Interviewer: The target is the endoribonuclease MazF3.

Target sequence: MRPIHIAQLDKARPVLILTREVVRPHLTNVTVAPITTTVRGLATEVPVDAVNGLNQPSVVSCDNTQTIPVCDLGRQIGYLLASQEPALAEAIGNAFDLDWVVA

Starting antibody Fv, numbered sequentially along each chain: VH: QVQLVQSGAEVKKPGASVKVSCKAFGYTFTGYKMHWVRQAPGQGLEWVGWIRIVNGDTNYAQKFQGRVTMTRDTSISTAYMELSRLRSDDTAVYYCARENPEYMYFGIWGQGTMVTVSS VL: DIQMTQSPSSVSASVGDRVTIACRASESIEDTVNWYQQRPGKAPQLLIYAASNLYSGVPSRFSGSGSGTDFTLTINSLQPEDFATYYCQQTFDPRVTFGGGTKLEIK

In silico complex, binder last:
Amino acid sequence: MRPIHIAQLDKARPVLILTREVVRPHLTNVTVAPITTTVRGLATEVPVDAVNGLNQPSVVSCDNTQTIPVCDLGRQIGYLLASQEPALAEAIGNAFDLDWVVA
Amino acid sequence: QVQLVQSGAEVKKPGASVKVSCKAFGYTFTGYKMHWVRQAPGQGLEWVGWIRIVNGDTNYAQKFQGRVTMTRDTSISTAYMELSRLRSDDTAVYYCARENPEYMYFGIWGQGTMVTVSS
Amino acid sequence: DIQMTQSPSSVSASVGDRVTIACRASESIEDTVNWYQQRPGKAPQLLIYAASNLYSGVPSRFSGSGSGTDFTLTINSLQPEDFATYYCQQTFDPRVTFGGGTKLEIK
């Protein structure tokens, strides 16, 4: 399951880890998507809540991905469930305008 | 053991600069931010800024922007804070403190460096 | 920047008393509040982190509570070594701020 952490962005915020777990121990930076209570209803958002370790109903904002130093990554607070991974893949695809058509 | 050891007391005249050092022991220096906090005699704690050791990025309190420079030398595990154009109200004890990234607290402090600015 | 307002500025109490110190943030900082003790002539020492977690080696007579904007530090059964100045701190914003301090004097 994909971890959710606190990170030091503009404020201390929850983030979803996007960087593959197998390579993370070897990197000095990590790519994350911020989690926010400001829901806009976009196809680039993934709903998350208390099951995922959040105090309030929230969304993963795939439009606002960023790469941060590992020293700015704080404690783990939860996980994205395996059942939610398809929604993440779709949200990322929409955020980067990826071609979903496989020939 | 984890500790921070700071340089000795300094006496300066108004208009001069001071550079305080903070040497780290017992941990991976590049894994952390280092903060600087000052305390004027009889006063409270005042945050000056931080430096991210791994890459040298800094964030300064607005009050010190333009007068403070924080640097580090990773080869000797030492952080520095330089304060320029000193005035008498810069007289304070200056502390370095290491931030725990997991919970964002200052668990490890240097012993403090007294900087006295007098004419 | 986020203001941290600490009260009272000083308190006088006897050994064995219970003392409560308050800290209020100018906006919600969730639980991102730390508490420090500073004895005369010494560097500050961490007591409580994330509003309510006791730091390693800190006596259990110290406790913290609160979330959002209102936080408290409580010392149960005050001991002679507890006379010191106490500071709250927010680290929710990367631009860190401290409360003004509370000086605890033992009668």

Designer: All structures and binding outcomes here are computed predictions, with no measurements behind them.

Interviewer: The first trial changes heavy tyrosine 103 to glutamine. The tyrosine rests against the target's Arg75. What happens?

Designer: Predicted affinity falls sharply, so the starting design remains the parent, the one each trial builds on. The mutant cannot be placed reliably on the target. The ring probably offers the arginine a flat surface that glutamine cannot match.

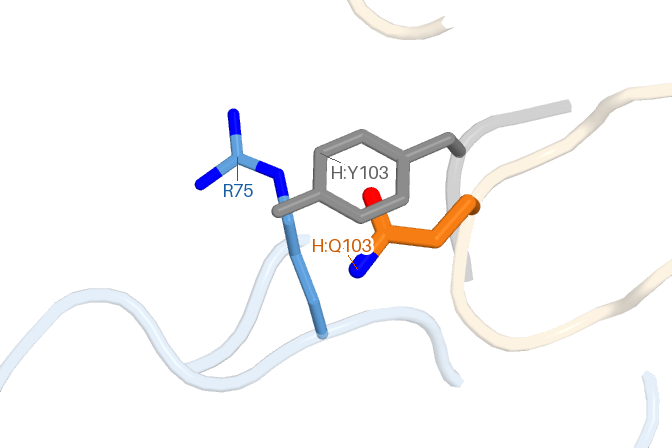
Heavy tyrosine 103 to glutamine beside target Arg75, with the old side chain gray, the new one orange and the target blue. In every panel, a dashed line is a polar contact in that particular model; only those that persist from model to model count as bonds in the text.

Interviewer: What about heavy glutamate 99 to serine? The glutamate hydrogen-bonds to target Gln8.

Designer: The modelled interaction gets weaker, and the mutation is dropped. Serine finds no lasting contact, probably being too short to reach Gln8. Heavy Met104 also loses its packing against target Ala12.

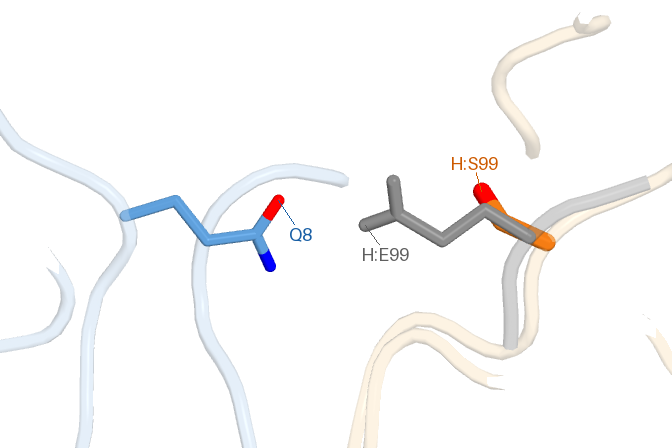
Heavy glutamate 99 to serine, with target Gln8.

Interviewer: Next come light threonine 32 to phenylalanine and light asparagine 53 to arginine. Neither original residue engages the target consistently.

Designer: Predicted affinity rises, and both mutations enter the parent. Light Phe32 lies against target Ile6 and Ala12, while heavy Met104 gives up its Ala12 contact. Light Arg53 finds no regular partner. Covering that nonpolar patch of strand is the likely benefit, though this trial cannot separate the two mutations.

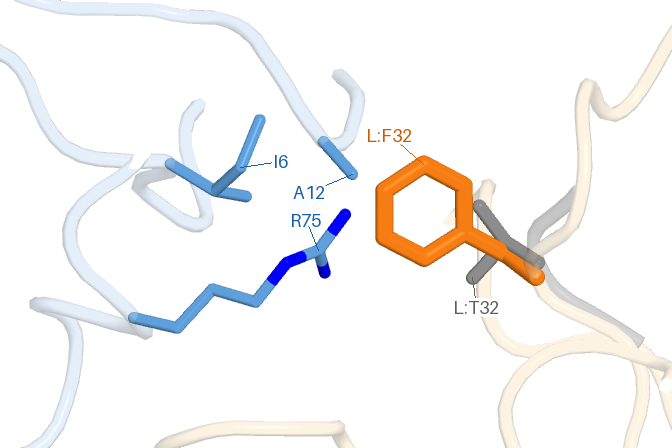
Light threonine 32 to phenylalanine, with target Ile6, Ala12 and Arg75.

Interviewer: Heavy Arg52 lies against target Pro69 and Cys71 and forms a salt bridge with Asp72. How does arginine 52 to tyrosine fare?

Designer: It is predicted to destabilize the complex greatly, so arginine stays. Tyrosine keeps the packing, and heavy Lys33 gains contact with target Cys71, but position 52 loses its salt bridge. The cost may come from combining that loss with a rigid, bulky ring.

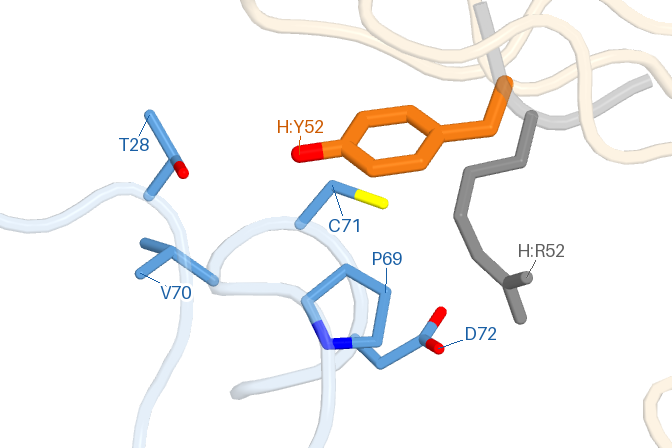
Heavy arginine 52 to tyrosine, with target Thr28, Pro69, Val70, Cys71 and Asp72.

Interviewer: And heavy tyrosine 32 to valine? This tyrosine only grazes target Cys71.

Designer: Predicted affinity falls, and the parent stands. Valine grazes Cys71 too, so the contacts don't explain the difference.

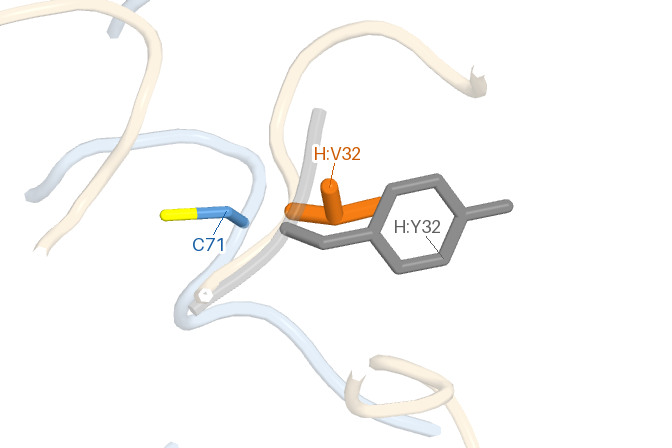
Heavy tyrosine 32 to valine, with target Cys71.

Interviewer: Light Pro94, in CDR-L3, sits against target Asp10. What does proline 94 to threonine do?

Designer: The modelled interaction gets stronger, making this the new parent. Threonine keeps the packing and adds a backbone-to-backbone hydrogen bond with Asp10. Unlike proline, it has an amide hydrogen and a less constrained backbone, either of which could allow that bond. Light Glu27 also gains a salt bridge to target Lys11, while light Asp93 stops packing against that lysine but keeps its own salt bridge.

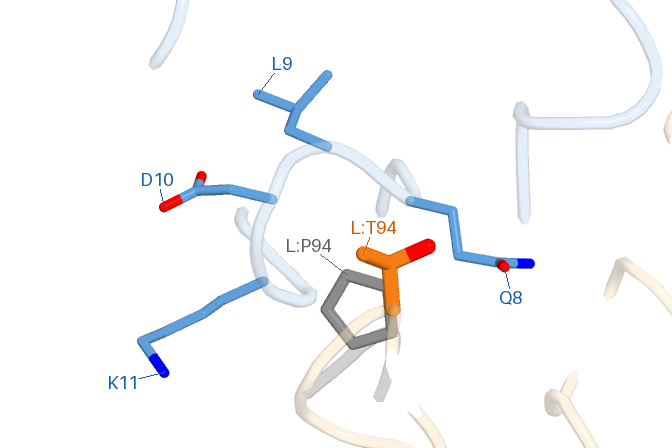
Light proline 94 to threonine, with target Gln8, Leu9, Asp10 and Lys11.

Interviewer: Now light isoleucine 29 to valine, where the isoleucine has no persistent target contact.

Designer: Predicted affinity is about the same, and the parent keeps isoleucine. Valine doesn't engage the target either, so trimming a carbon here probably matters little.

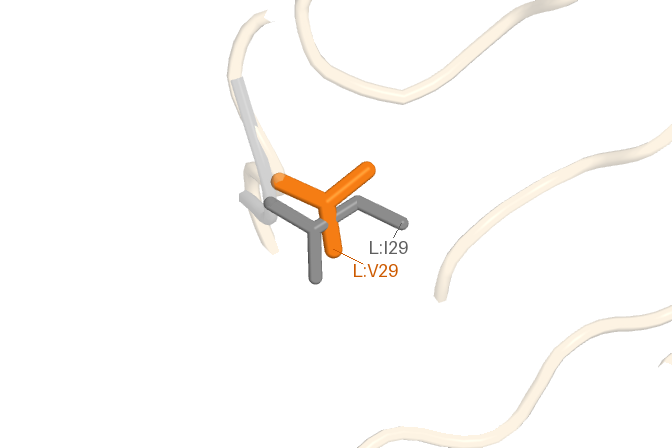
Light isoleucine 29 to valine, with no target residue near enough to draw.

Interviewer: This trial pairs heavy arginine 52 to valine with light phenylalanine 92 to isoleucine. The arginine contacts target Pro69, Cys71 and Asp72. The phenylalanine lies against target Lys11 and Ala12, with a backbone hydrogen bond to Ala12.

Designer: The modelled interaction holds roughly level, and neither mutation is kept. Valine still meets Pro69 and Cys71, without the Asp72 salt bridge. Isoleucine retains only the backbone bond, and light Asp93 loses its bridge to Lys11. The contacts don't explain why these losses cost so little. One mutation may offset the other, but the result cautions against blaming the heavy Tyr52 outcome on lost charge alone.

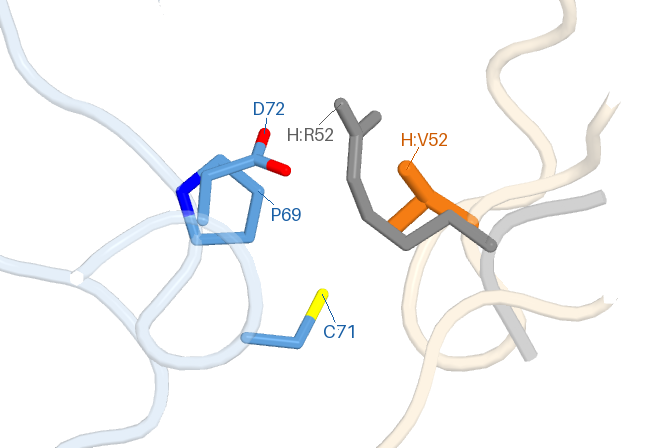
Heavy arginine 52 to valine, with target Pro69, Cys71 and Asp72.

Interviewer: What about light phenylalanine 92 to leucine by itself, replacing that same ring against target Lys11 and Ala12?

Designer: That is predicted to destabilize the complex, so phenylalanine stays. Leucine keeps the backbone bond and the Lys11 contact but no longer packs against Ala12. Light Asp93 loses its Lys11 salt bridge, while light Asp31 gains one with target Arg75. A poorer fit is plausible, though uncertain, since isoleucine sheds similar contacts in the paired trial without a net penalty.

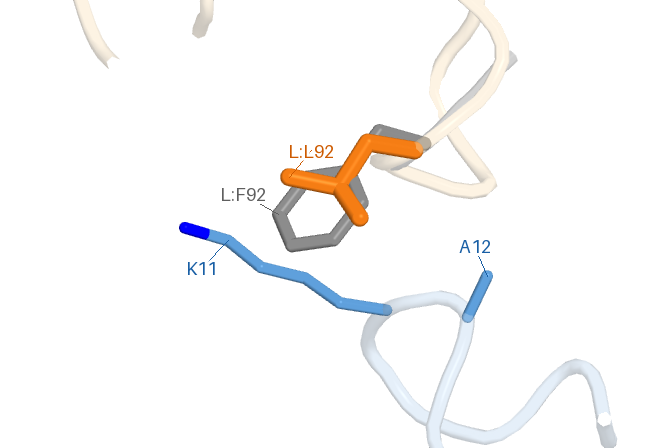
Light phenylalanine 92 to leucine, with target Lys11 and Ala12.

Interviewer: Next are heavy lysine 33 to methionine and heavy asparagine 55 to lysine. Lys33 hydrogen-bonds to target Gln8 and forms a salt bridge with Asp72, while Asn55 just brushes target Pro69.

Designer: Predicted affinity falls, and both are discarded. Met33 only skims the target's Gln8, Cys71 and Asp72. Lys55 settles against Pro69, and light Asp31 pairs with target Arg75. Losing the charged amino group that serves both Gln8 and Asp72 probably outweighs those gains, although neither mutation is tested alone.

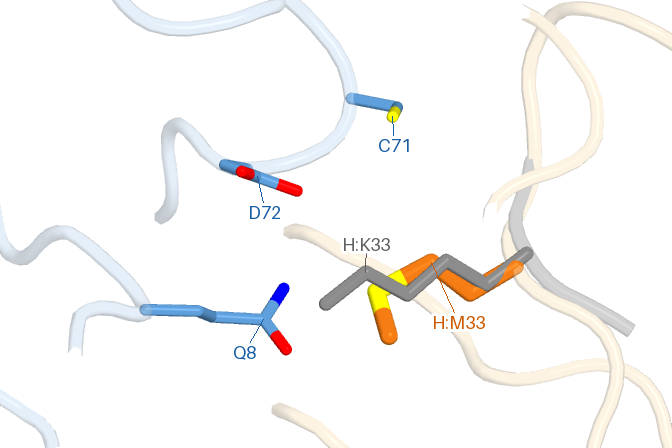
Heavy lysine 33 to methionine, with target Gln8, Cys71 and Asp72.

Interviewer: How about heavy tyrosine 32 to arginine with heavy glutamate 99 to aspartate? The tyrosine brushes target Cys71, and the glutamate bonds to target Gln8.

Designer: Predicted affinity hardly moves, so the parent is unchanged. Arg32 stays at the fringe of Cys71, and the shorter Asp99 makes only glancing contact with Gln8. That hydrogen bond therefore may not be the whole story behind the serine result. Keeping the negative charge may help, or the arginine may compensate.

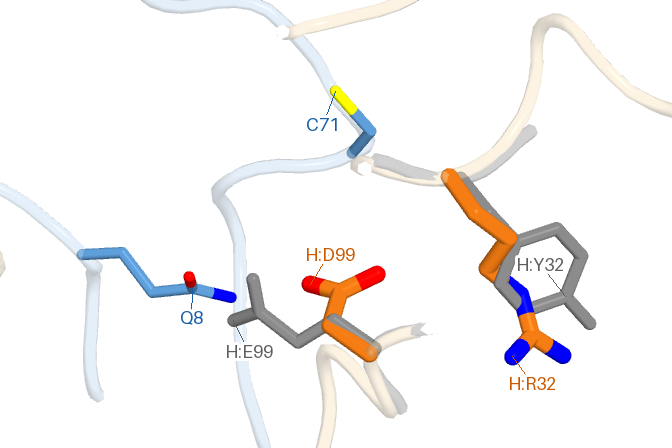
Heavy glutamate 99 to aspartate and heavy tyrosine 32 to arginine, with target Gln8 and Cys71.

Interviewer: Now light phenylalanine 32 to asparagine and light phenylalanine 92 to aspartate. The first ring covers target Ile6 and Ala12, the second Lys11 and Ala12.

Designer: The modelled interaction gets much weaker, and both rings stay. No dependable bound arrangement emerges, so the new contacts are unknown. Small polar side chains are costly to strip of water and probably suit this largely nonpolar surface poorly, but each mutation's share is unclear.

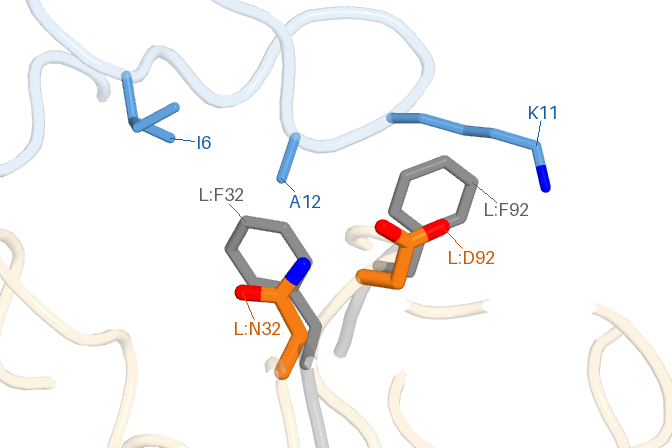
Light phenylalanine 92 to aspartate and light phenylalanine 32 to asparagine, with target Ile6, Lys11 and Ala12.

Interviewer: Light Asp93 forms a salt bridge with target Lys11. What follows from aspartate 93 to leucine?

Designer: Predicted affinity falls, so aspartate remains. Leucine lies against the lysine but cannot pair with its charge, and the bridge from light Glu27 disappears too. This suggests that Lys11 is better served here by an acid than by nonpolar contact alone.

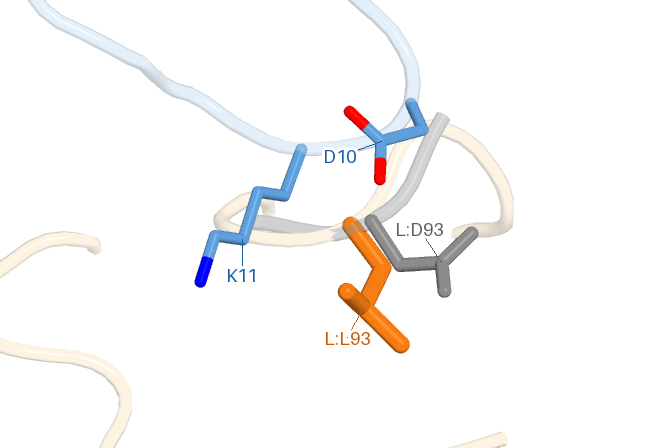
Light aspartate 93 to leucine, with target Asp10 and Lys11.

Interviewer: And heavy methionine 104 to leucine with light phenylalanine 32 to valine? The methionine rests on target Gln8, the phenylalanine on target Ile6 and Ala12.

Designer: Together they are predicted to destabilize the complex severely, and neither is kept. Leucine preserves the Gln8 contact, but valine has no lasting hold on the target, and heavy Glu102 loses its backbone hydrogen bond to target Arg75. Uncovering the nonpolar patch is one likely cost, and the branched leucine might also shift CDR-H3.

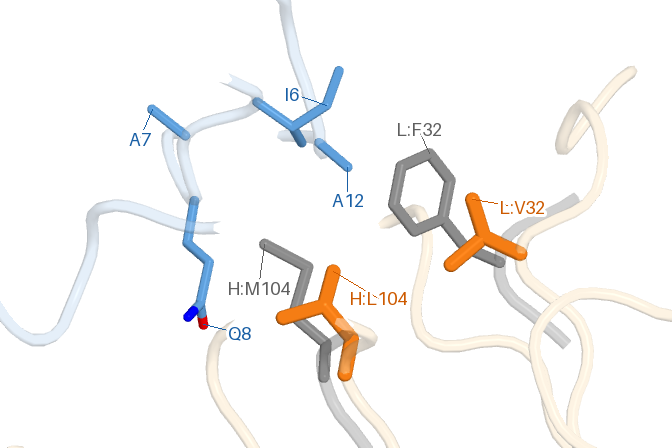
Heavy methionine 104 to leucine and light phenylalanine 32 to valine, with target Ile6, Ala7, Gln8 and Ala12.

Interviewer: What does heavy tyrosine 103 to phenylalanine do, where the tyrosine meets target Arg75?

Designer: The modelled interaction is essentially unchanged, and the parent keeps tyrosine. Phenylalanine also rests against Arg75. Set beside the glutamine trial, this suggests that the ring matters and the hydroxyl is dispensable.

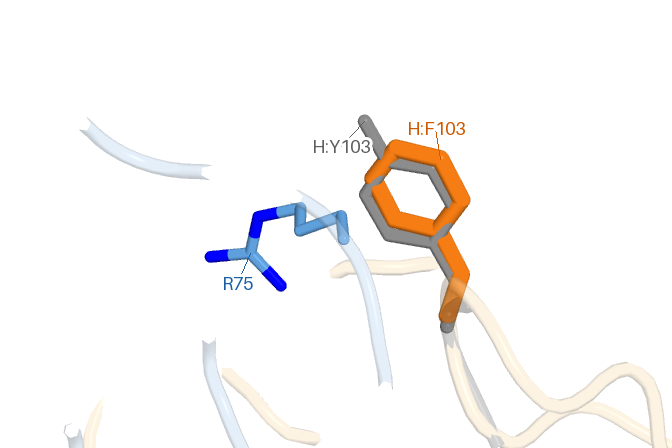
Heavy tyrosine 103 to phenylalanine, with target Arg75.

Interviewer: Which design comes out best overall?

Designer: The one carrying three light-chain mutations: threonine 32 to phenylalanine, asparagine 53 to arginine and proline 94 to threonine. Its predicted affinity is far above that of the starting design, and its interface is modelled with confidence.

Its sequence: VH: QVQLVQSGAEVKKPGASVKVSCKAFGYTFTGYKMHWVRQAPGQGLEWVGWIRIVNGDTNYAQKFQGRVTMTRDTSISTAYMELSRLRSDDTAVYYCARENPEYMYFGIWGQGTMVTVSS VL: DIQMTQSPSSVSASVGDRVTIACRASESIEDFVNWYQQRPGKAPQLLIYAASRLYSGVPSRFSGSGSGTDFTLTINSLQPEDFATYYCQQTFDTRVTFGGGTKLEIK

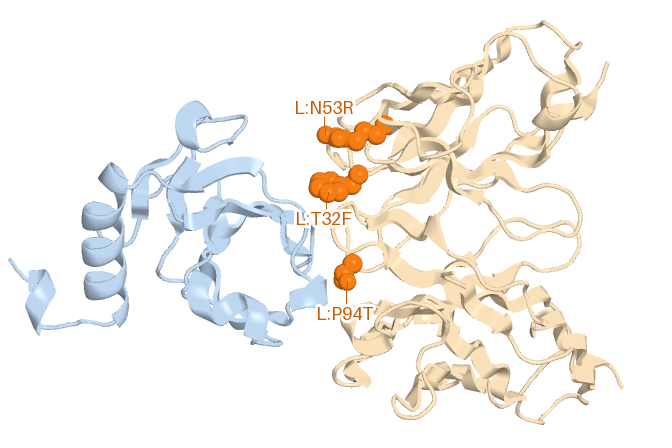
The final complex, with the target pale blue, the binder pale orange and side chains that differ from the start as orange spheres.

Interviewer: So what does this target want from a binder?

Designer: On the light chain, the predictions favor phenylalanines at 32 and 92 to cover target Ile6, Lys11 and Ala12. They also favor an acid at 93, joined by light Glu27, facing target Lys11, and threonine at 94 for a backbone bond to target Asp10.

On the heavy chain, they favor an aromatic ring at 103 against target Arg75, which heavy Glu102 holds through the backbone. Around target Gln8 they favor an acid at heavy 99, packing from heavy Met104, and probably lysine at heavy 33, which also reaches target Asp72. Heavy Arg52 suits target Pro69, Cys71 and Asp72, although valine is tolerated in one pairing.

The predictions argue against tyrosine at heavy 52, valine at heavy 32, serine at heavy 99, glutamine at heavy 103 and leucine at light 92 or 93. They also disfavor the combinations that remove heavy Lys33 or replace light Phe32 with something small or polar.